Mutations in an antibody Fv modelled against a Flavobacteriaceae CoA-binding protein

The target is a CoA-binding protein from Flavobacteriaceae.

Target sequence: MCKTLVFGASLKSNRYSNLAVNRLVENGFETQAFGIKPGTISTIKVTENLGEIANIDIVTLYMRSELQKKYYKEIVGLQPQTVIFNPGTENVEFYDILRENNIEVLVACTLVLLSTRQYGCK

Starting Fv, with heavy (HC) and light (LC) chains each numbered sequentially: VH: QVQLQESGPGLVKPSETLSLTCTVSGGSSSREMFSLTWIRQSPGKGLEWIGHIIQSVIIRYNPSLKSRLTISIDTSKTQFSLKLSSVTAADTAIYYCVRTFESTRKTIWGQGTMVTVSS VL: DIQMTQSPSSLSASVGDRVTITCQASQDVSDEVNWYQQKPGKAPKLLIYDASTLQTGVPSRFSGSGSGTDFTFTISSLQPEDIATYFCQHATLKLQAFGGGTKVEIK

Here is the predicted structure of the unmutated complex.
Amino acid sequence: MCKTLVFGASLKSNRYSNLAVNRLVENGFETQAFGIKPGTISTIKVTENLGEIANIDIVTLYMRSELQKKYYKEIVGLQPQTVIFNPGTENVEFYDILRENNIEVLVACTLVLLSTRQYGCK
Amino acid sequence: QVQLQESGPGLVKPSETLSLTCTVSGGSSSREMFSLTWIRQSPGKGLEWIGHIIQSVIIRYNPSLKSRLTISIDTSKTQFSLKLSSVTAADTAIYYCVRTFESTRKTIWGQGTMVTVSS
Amino acid sequence: DIQMTQSPSSLSASVGDRVTITCQASQDVSDEVNWYQQKPGKAPKLLIYDASTLQTGVPSRFSGSGSGTDFTFTISSLQPEDIATYFCQHATLKLQAFGGGTKVEIK
């Protein structure tokens, strides 16, 4: 199974991270969500506690680079195969950190990858 | 700087297909996530959402128009299109295209184009 | 299907007056309501998003509040350049809906 963590998930229906959670579930991907406000998107619990999250293959980022700095160690510690940097989340510093820890960097839009059937684990 | 320009015929006969194009110029492939939307404003009525495309791939339609409506985009030519079939006088309106950027909430509206449905 | 019921449909006020416009959603829309200003012959302009956040460059005399189903737009001190029609909008990535508009005139 290819398990995805949506990192920076929003409960608000006008946010792209909210749509990403819904689209991942609709496409049959096992999904967890981390965000600053706990709640539920579709059937997915949004947790504010990273300690509840394990066994992640893909992390897809929906937060700006300056906020990412708080989570470098935690994301590396999850040891995903891949971290996806969606439009507006690009972070060259974090690319280097991830690559040094043998984690693939993918600069791409998760919604586009899902819609074109390019999303998945290797 | 992103600019939007609507184009198409100003007069359409009843039962025919209304066809509009929005040309998106300036600014390029976005560093931000965005959507492109068709909205119309009929004389004496308010604004009505027609439909939108999210990140050039996910299309949503107003349910009241869905059976007559096609929205599309040609990303290589930056052309955002609307086709509305079987038009009536109720489809007479000013048609706007709109680009909305998620993170800045910046919205850019075209000037609008008037479409009259008349015999 | 979400309906946005806006009131009043029109109003007249003097320069310096406080103006209040309301919008009611047919169901809970959280804070996902925007407010637009449309001047005669022009496309609408976004003033407020997510119920209460002022768009960059919008004068501070404009404000918004509300959550759930009841939303309010206020001009604290009406200016001559504020003659316009004002619209509320609920906008999500699945759907959008507009209020009927409020025409504001100076008298």
């Amino acid at each position: 199974m290819c398990k995805t963590l949506v990192f920076g998930a929003s409960l608000k229906s006008n946010r792209y991270s909210n749509l990403a959670v819904n689209r991942l579930v609709e496409n049959g991907f096992e999904t967890q969500a981390f965000g600053i406000k706990p709640g539920t998107i579709s059937t997915i619990k949004v947790t504010e506690n990273l300690g509840e999250i394990a066994n992640i293959d893909i992390v897809t980022l929906y937060m700006r680079s300056e906020l990412q700095k708080k989570y470098y160690k935690e994301i590396v510690g999850l040891q995903p195969q891949t971290v996806i940097f969606n439009p507006g989340t690009e972070n060259v510093e974090f690319y280097d950190i991830l690559r040094e820890n043998n984690i693939e960097v993918l600069v791409a839009c998760t919604l586009v990858l899902l819609s074109t059937r390019q999303y998945g684990c290797k | 700087q992103v600019q939007l320009q609507e184009s198409g015929p100003g007069l359409v006969k009843p039962s025919e297909t209304l066809s509009l194009t929005c040309t998106v110029s300036g600014g390029s492939s976005s560093r931000e996530m965005f959507s492109l939307t068709w909205i119309r404003q009929s004389p004496g009525k308010g604004l009505e959402w027609i439909g939108h495309i999210i990140q050039s791939v996910i299309i949503r339609y107003n349910p009241s128009l869905k059976s007559r409506l096609t929205i599309s985009i040609d990303t290589s030519k930056t052309q955002f299109s609307l086709k509305l079939s079987s038009v009536t006088a109720a489809d007479t309106a000013i048609y706007y295209c709109v680009r909305t950027f998620e993170s800045t909430r910046k919205t850019i509206w075209g000037q609008g184009t008037m479409v009259t449905v008349s015999s | 299907d979400i309906q946005m019921t806006q009131s009043p449909s029109s109003l007249s006020a003097s320069v310096g007056d406080r103006v209040t416009i309301t919008c009611q959603a047919s169901q809970d829309v959280s804070d996902e309501v925007n407010w637009y200003q449309q001047k005669p012959g022009k496309a609408p302009k976004l003033l407020i998003y997510d119920a209460s956040t002022l768009q960059t460059g919008v004068p501070s005399r404009f404000s918004g509040s509300g959550s759930g189903t009841d939303f309010t737009f206020t001009i604290s001190s009406l200016q001559p350049e504020d003659i316009a029609t004002y619209f509320c909008q609920h906008a999500t990535l699945k759907l959008q809906a507009f209020g009927g508009g409020t025409k504001v005139e100076i008298k």

All structures and outcomes below are computed predictions about the interface, not measurements.

1. HC p.Arg105Glu reverses a CDR-H3 charge lying near the similarly positive target Lys12 and Arg15. Predicted binding is essentially unchanged from the starting design, which remains the incumbent. Glu105 finds no stable partner, and LC contacts with target Asn14 disappear, possibly offsetting any relief from repulsion.

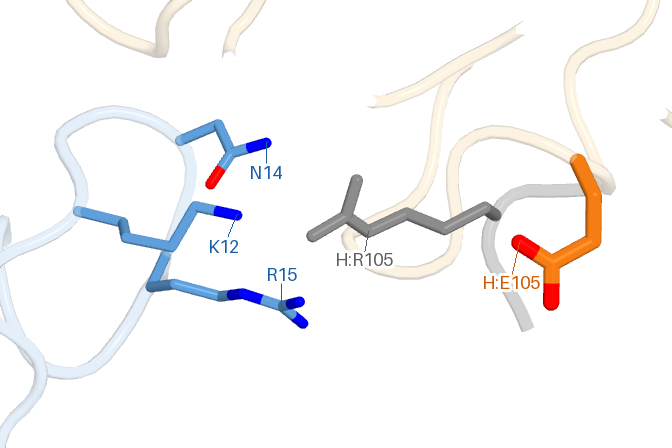
HC p.Arg105Glu with target Lys12, Asn14 and Arg15; close-ups show the old side chain gray, the new one orange and target residues blue. Throughout, dashed lines are the polar contacts of just the one model drawn; some don't hold up in repeat predictions, and the text doesn't count them.

2. HC p.Ile58Pro replaces a CDR-H2 residue resting against target helix residues Arg23 and Leu111. The variant is predicted to bind far worse. Pro58 loses both contacts, and HC Ile54 and Gln55 leave target Leu19 and Tyr16, respectively. Proline's constrained backbone probably distorts the loop.

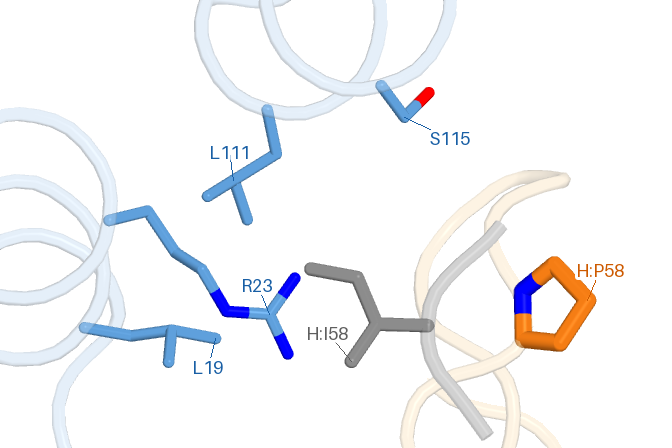
HC p.Ile58Pro with target Leu19, Arg23, Leu111 and Ser115.

3. HC p.Arg31Lys alters a CDR-H1 residue joined to target Gly88 by a backbone-to-backbone hydrogen bond. It performs like the incumbent in silico and is not retained. Lysine keeps the bond, suggesting that arginine's guanidinium group is dispensable.

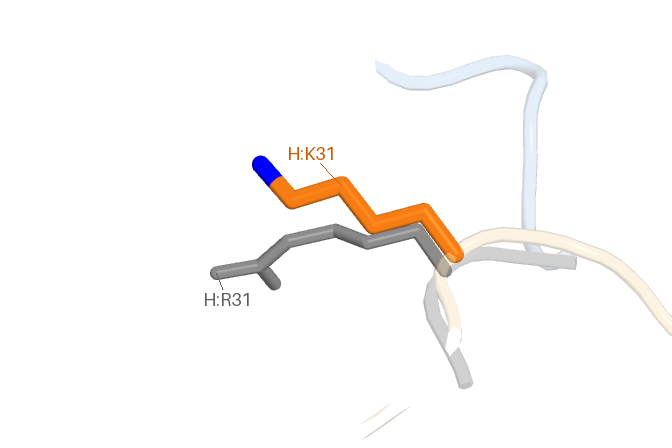
HC p.Arg31Lys, with no target residue near enough to draw.

4. HC p.Arg105Ile substitutes a hydrophobic side chain for the charge near target Lys12 and Arg15. There is no clear predicted change. Ile105 makes no lasting contact, and HC Glu102 loses its salt bridge and backbone hydrogen bond to Arg15, which may cancel any benefit.

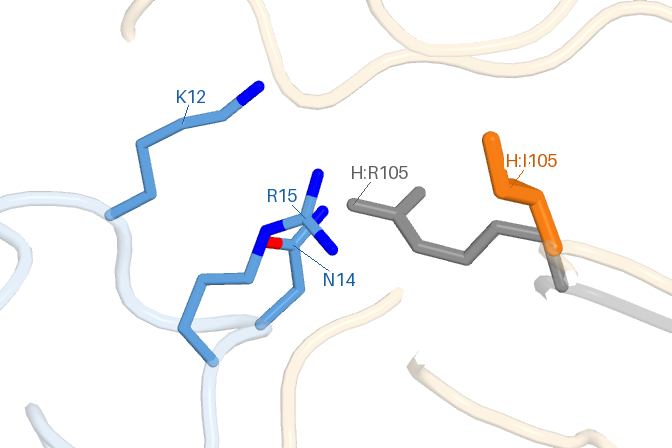
HC p.Arg105Ile with target Lys12, Asn14 and Arg15.

5. HC p.Arg31Ile changes the residue whose backbone bonds to target Gly88. This variant underperforms in silico. That bond disappears, along with contacts from HC Met33 to target Tyr16 and Tyr62 and from HC Phe34 to Tyr16. Unlike lysine, β-branched isoleucine may disfavor the loop shape these interactions need.

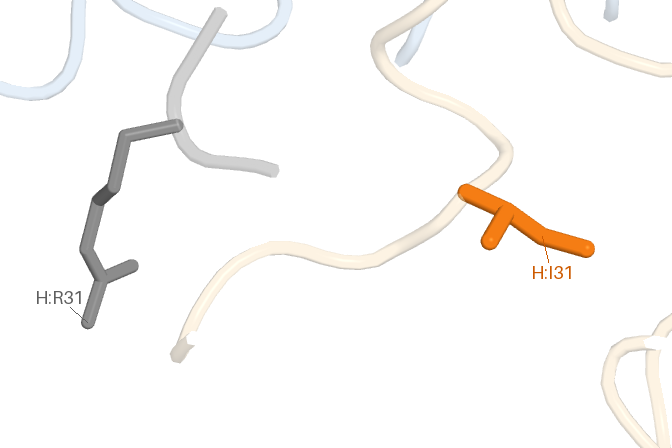
HC p.Arg31Ile, with the old binder superimposed on the new pose and no target residue near enough to draw.

6. HC p.Arg105Val places a small hydrophobic residue at the position near target Lys12 and Arg15. Predicted binding stays level. Val105 does not engage the target; HC Arg31 gains a salt bridge to target Glu90, while HC Glu102 loses its backbone bond to Arg15. The apparent repulsion at position 105 seems to cost little.

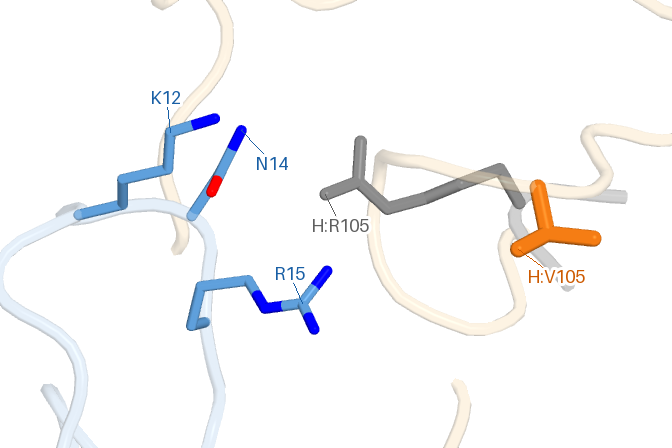
HC p.Arg105Val with target Lys12, Asn14 and Arg15.

7. LC p.Asp31Thr removes a CDR-L1 carboxylate that forms a salt bridge with target Lys12. The result is a predicted loss. Threonine only grazes the lysine, and LC Asp50 loses its hydrogen bond to target Asn14. Charge pairing probably helps secure this target loop.

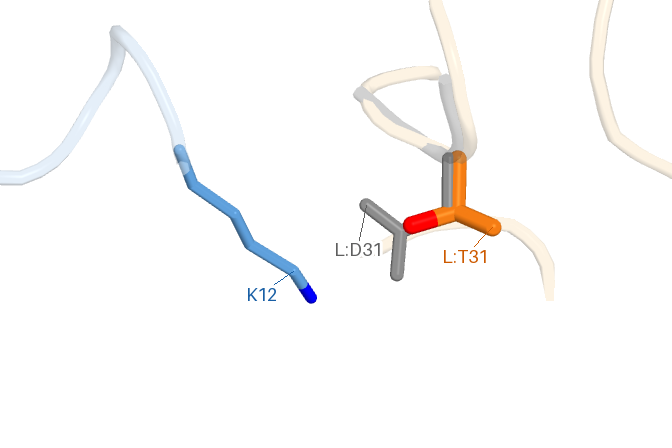
LC p.Asp31Thr with target Lys12.

8. HC p.Met33Ser, HC p.Ile58Val and LC p.Ala91Leu are combined. Met33 lies against target Tyr16, Tyr62 and Pro87, Ile58 against Arg23 and Leu111, and Ala91, in CDR-L3, just reaches Asn14. The variant underperforms by a wide margin in silico. It cannot be placed reliably on the target, so its contacts are unknown. Losing methionine's nonpolar bulk is a plausible cause, but no mutation is isolated.

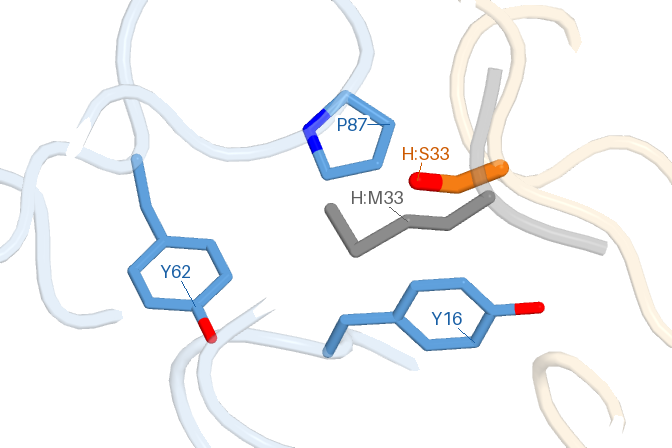
HC p.Met33Ser with target Tyr16, Tyr62 and Pro87.

9. HC p.Ser103Leu enlarges a CDR-H3 residue with no consistent target contact. The variant is predicted to bind more tightly and becomes the incumbent. Leu103 sits against target Gly88 and hydrogen-bonds through its backbone to Arg64, while HC Met33 additionally reaches target Asn86. Leucine probably fills space that serine leaves empty beside these loops.

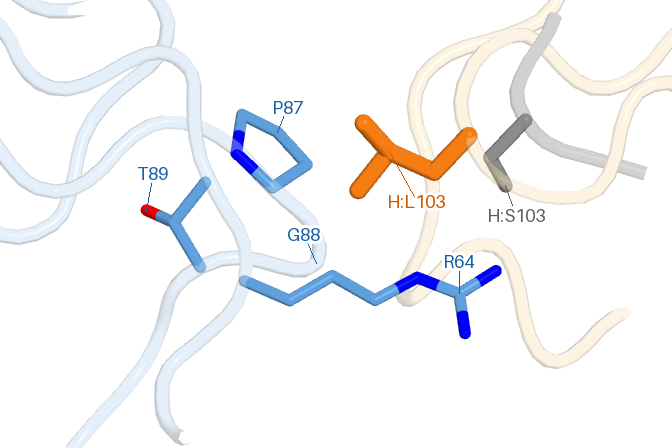
HC p.Ser103Leu with target Arg64, Pro87, Gly88 and Thr89.

10. HC p.Glu32Ser shortens a CDR-H1 residue in marginal contact with target Pro87 and Gly88. Predicted binding is weaker. Ser32 only brushes Pro87, and HC Glu102 loses its backbone bond to target Arg15. These small changes do not readily explain the loss.

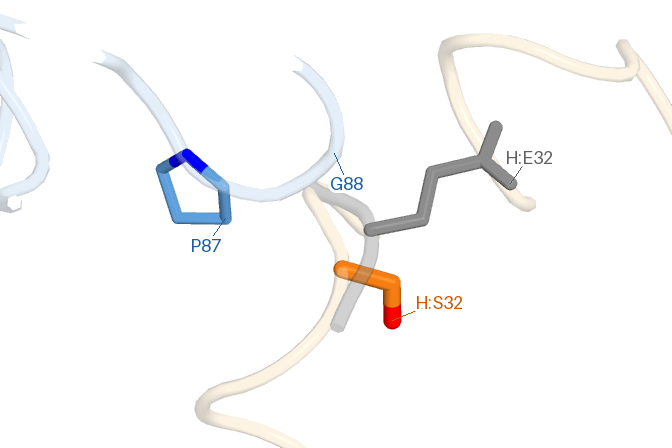
HC p.Glu32Ser with target Pro87 and Gly88.

11. HC p.Arg31Lys, at the backbone link to target Gly88, is now applied to the Leu103 incumbent. The two are comparable in silico, and the incumbent stands. The hydrogen bond again survives, so either long, basic side chain appears suitable.

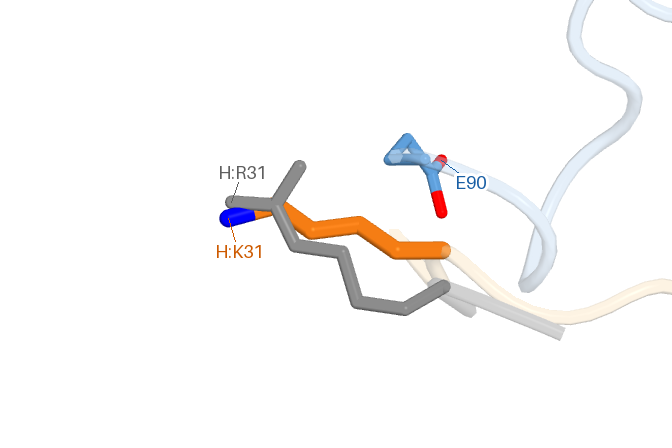
HC p.Arg31Lys with target Glu90.

12. HC p.Leu103Met exchanges the residue that touches target Gly88 and bonds to Arg64. The predicted effect is neutral, and leucine stays. Methionine lies against both residues without the hydrogen bond, suggesting that nonpolar bulk matters more here than that particular bond.

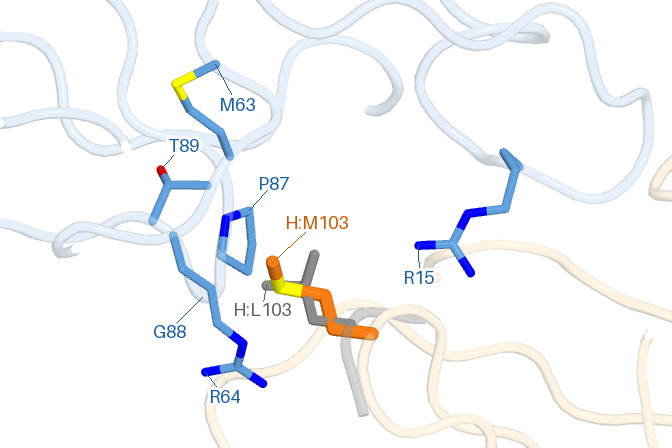
HC p.Leu103Met with target Arg15, Met63, Arg64, Pro87, Gly88 and Thr89.

13. HC p.Glu32Leu introduces a hydrophobic residue where glutamate skims target Pro87 and Gly88. It is predicted to bind worse. Leu32 hardly meets Pro87, and HC Arg31 loses its bond to Gly88. Since serine also underperforms, glutamate may support the loop's conformation in a way its direct contacts do not reveal.

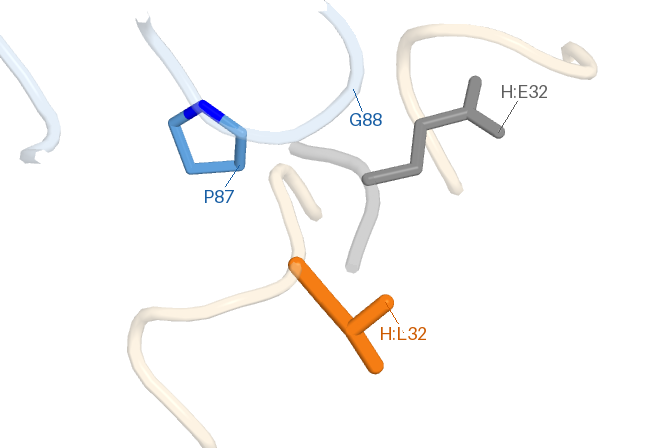
HC p.Glu32Leu with target Pro87 and Gly88.

14. HC p.Arg31Lys, HC p.Gln55Val and HC p.Glu102Asp are combined. Arg31 bonds to target Gly88, and Gln55 in CDR-H2 touches Tyr16 and Cys109. Glu102 in CDR-H3 contacts and hydrogen-bonds to Arg15 and Tyr16, also forming a salt bridge with Arg15. The combination yields a predicted gain, and all three mutations are carried forward.

Lys31 preserves its bond, while Val55 keeps glutamine's contacts and adds target Leu111 and Val112, a hydrophobic surface suited to valine. Asp102 holds Tyr16 but releases Arg15, to which LC Asp50 switches from target Lys12. Because Lys31 alone is neutral, the gain probably involves Val55, Asp102 or both.

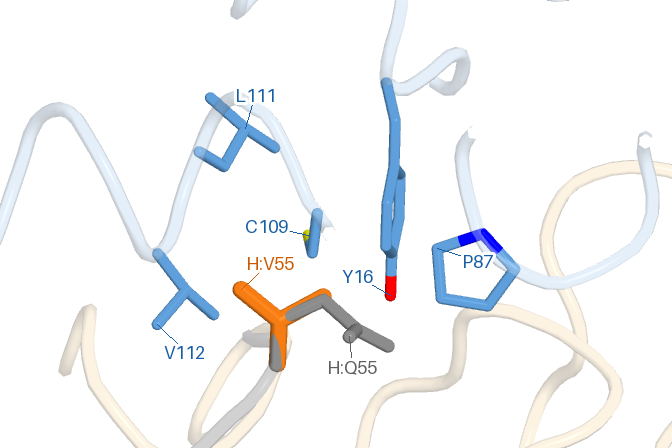
HC p.Gln55Val with target Tyr16, Pro87, Cys109, Leu111 and Val112.

15. HC p.Phe34Tyr adds a hydroxyl to a CDR-H1 residue whose backbone bonds to target Tyr16. A large predicted loss follows. The bond persists, but HC Met33 separates from target Tyr62 and Asn86, and HC Ile54 from Leu19. The hydroxyl may be poorly accommodated within the binder, displacing these residues.

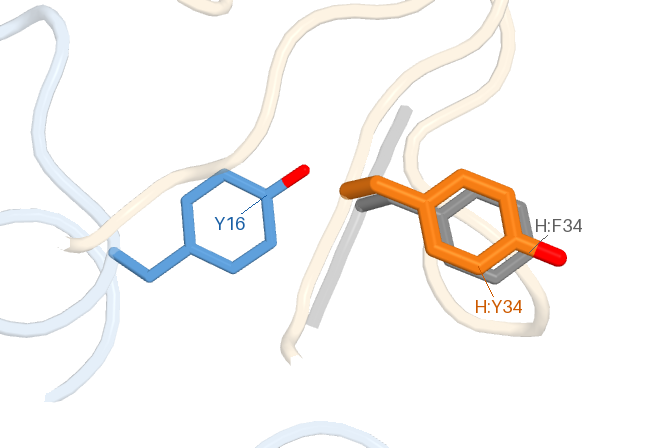
HC p.Phe34Tyr with target Tyr16.

16. LC p.Thr92His replaces a CDR-L3 residue that rests against target Ser13. The variant outperforms the incumbent in silico and succeeds it. His92 has no persistent target contact, but the binder shifts position. HC Glu32 now meets target Gly88, HC Ile54 reaches Asn14, and HC Val55 trades packing against Tyr16 for a backbone bond to it. HC Lys31 and Ser35 lose their backbone bonds to Gly88 and Tyr16, respectively. The benefit is presumably indirect, arising from the new pose.

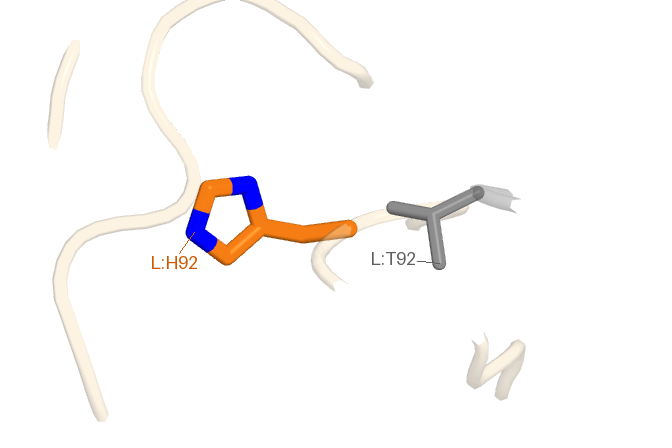
LC p.Thr92His, with the old binder superimposed on the new pose and no target residue near enough to draw.

17. HC p.Phe34Val, HC p.Leu103Val and HC p.Arg105His are combined. Phe34 bonds to target Tyr16, Leu103 contacts Tyr62, Arg64 and Gly88, and Arg105 lies against Arg15. The variant is predicted to bind more weakly and is not retained. In another shifted pose, Val34 touches target Cys109, Val103 meets Tyr62, Met63, Arg64 and Thr89, and His105 hydrogen-bonds to Arg15. However, HC Met33 loses Tyr16 and Tyr62, and HC Glu32 loses Gly88. Disruption of CDR-H1 may outweigh the new contacts, though no single mutation can be blamed.

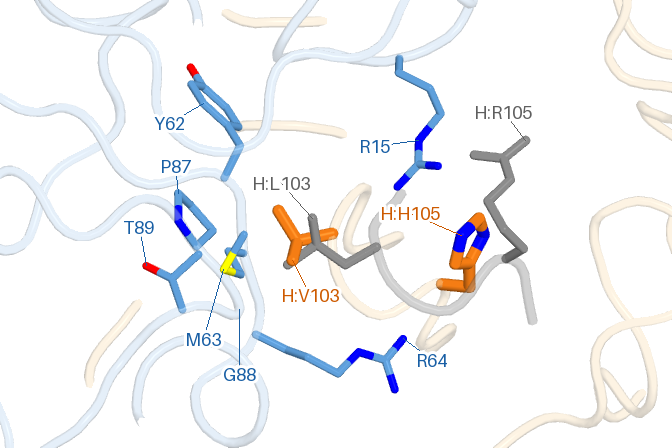
HC p.Leu103Val and HC p.Arg105His with target Arg15, Tyr62, Met63, Arg64, Pro87, Gly88 and Thr89.

The best design is variant 16, carrying HC p.Arg31Lys, HC p.Gln55Val, HC p.Glu102Asp, HC p.Ser103Leu and LC p.Thr92His. Its interface is confidently modelled, and it is predicted to bind far better than the starting design.

Final sequences: VH: QVQLQESGPGLVKPSETLSLTCTVSGGSSSKEMFSLTWIRQSPGKGLEWIGHIIVSVIIRYNPSLKSRLTISIDTSKTQFSLKLSSVTAADTAIYYCVRTFDLTRKTIWGQGTMVTVSS VL: DIQMTQSPSSLSASVGDRVTITCQASQDVSDEVNWYQQKPGKAPKLLIYDASTLQTGVPSRFSGSGSGTDFTFTISSLQPEDIATYFCQHAHLKLQAFGGGTKVEIK

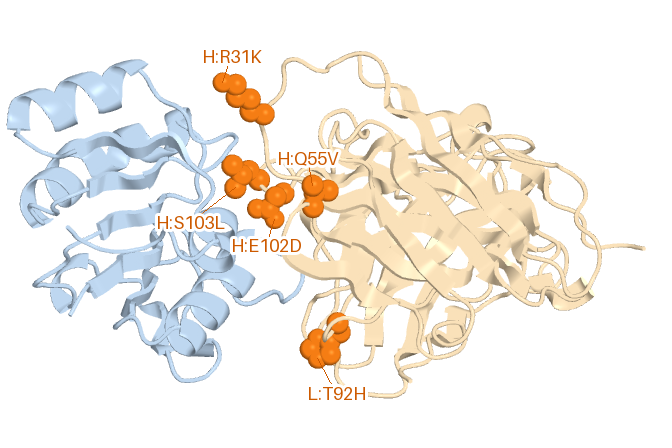
The final complex, with the target pale blue, the binder pale orange and side chains differing from the start shown as orange spheres.

The predictions favor a binder that surrounds target Tyr16 with nonpolar side chains and hydrogen bonds. HC Met33 spans target Tyr16, Tyr62, Asn86 and Pro87, while HC Ile54 and Val57 cover Tyr16 and Leu19, with Val57 extending to Leu111. The backbones of HC Phe34 and Val55 bond to Tyr16, and HC Asp102 bonds to its backbone. Leucine or methionine suits HC position 103, beside target Arg64 and Gly88. Acidic residues at LC positions 31 and 50 complement target Lys12, and histidine at LC position 92 appears to help indirectly.

The predictions disfavor neutralizing LC Asp31, placing proline at HC position 58, or disturbing CDR-H1 with Ile31, Ser32, Leu32 or Tyr34. Loss of the contact between HC Met33 and target Tyr62 recurs among the underperforming variants. Removing the charge of HC Arg105 alone brings no predicted gain, despite its positive neighbors on the target.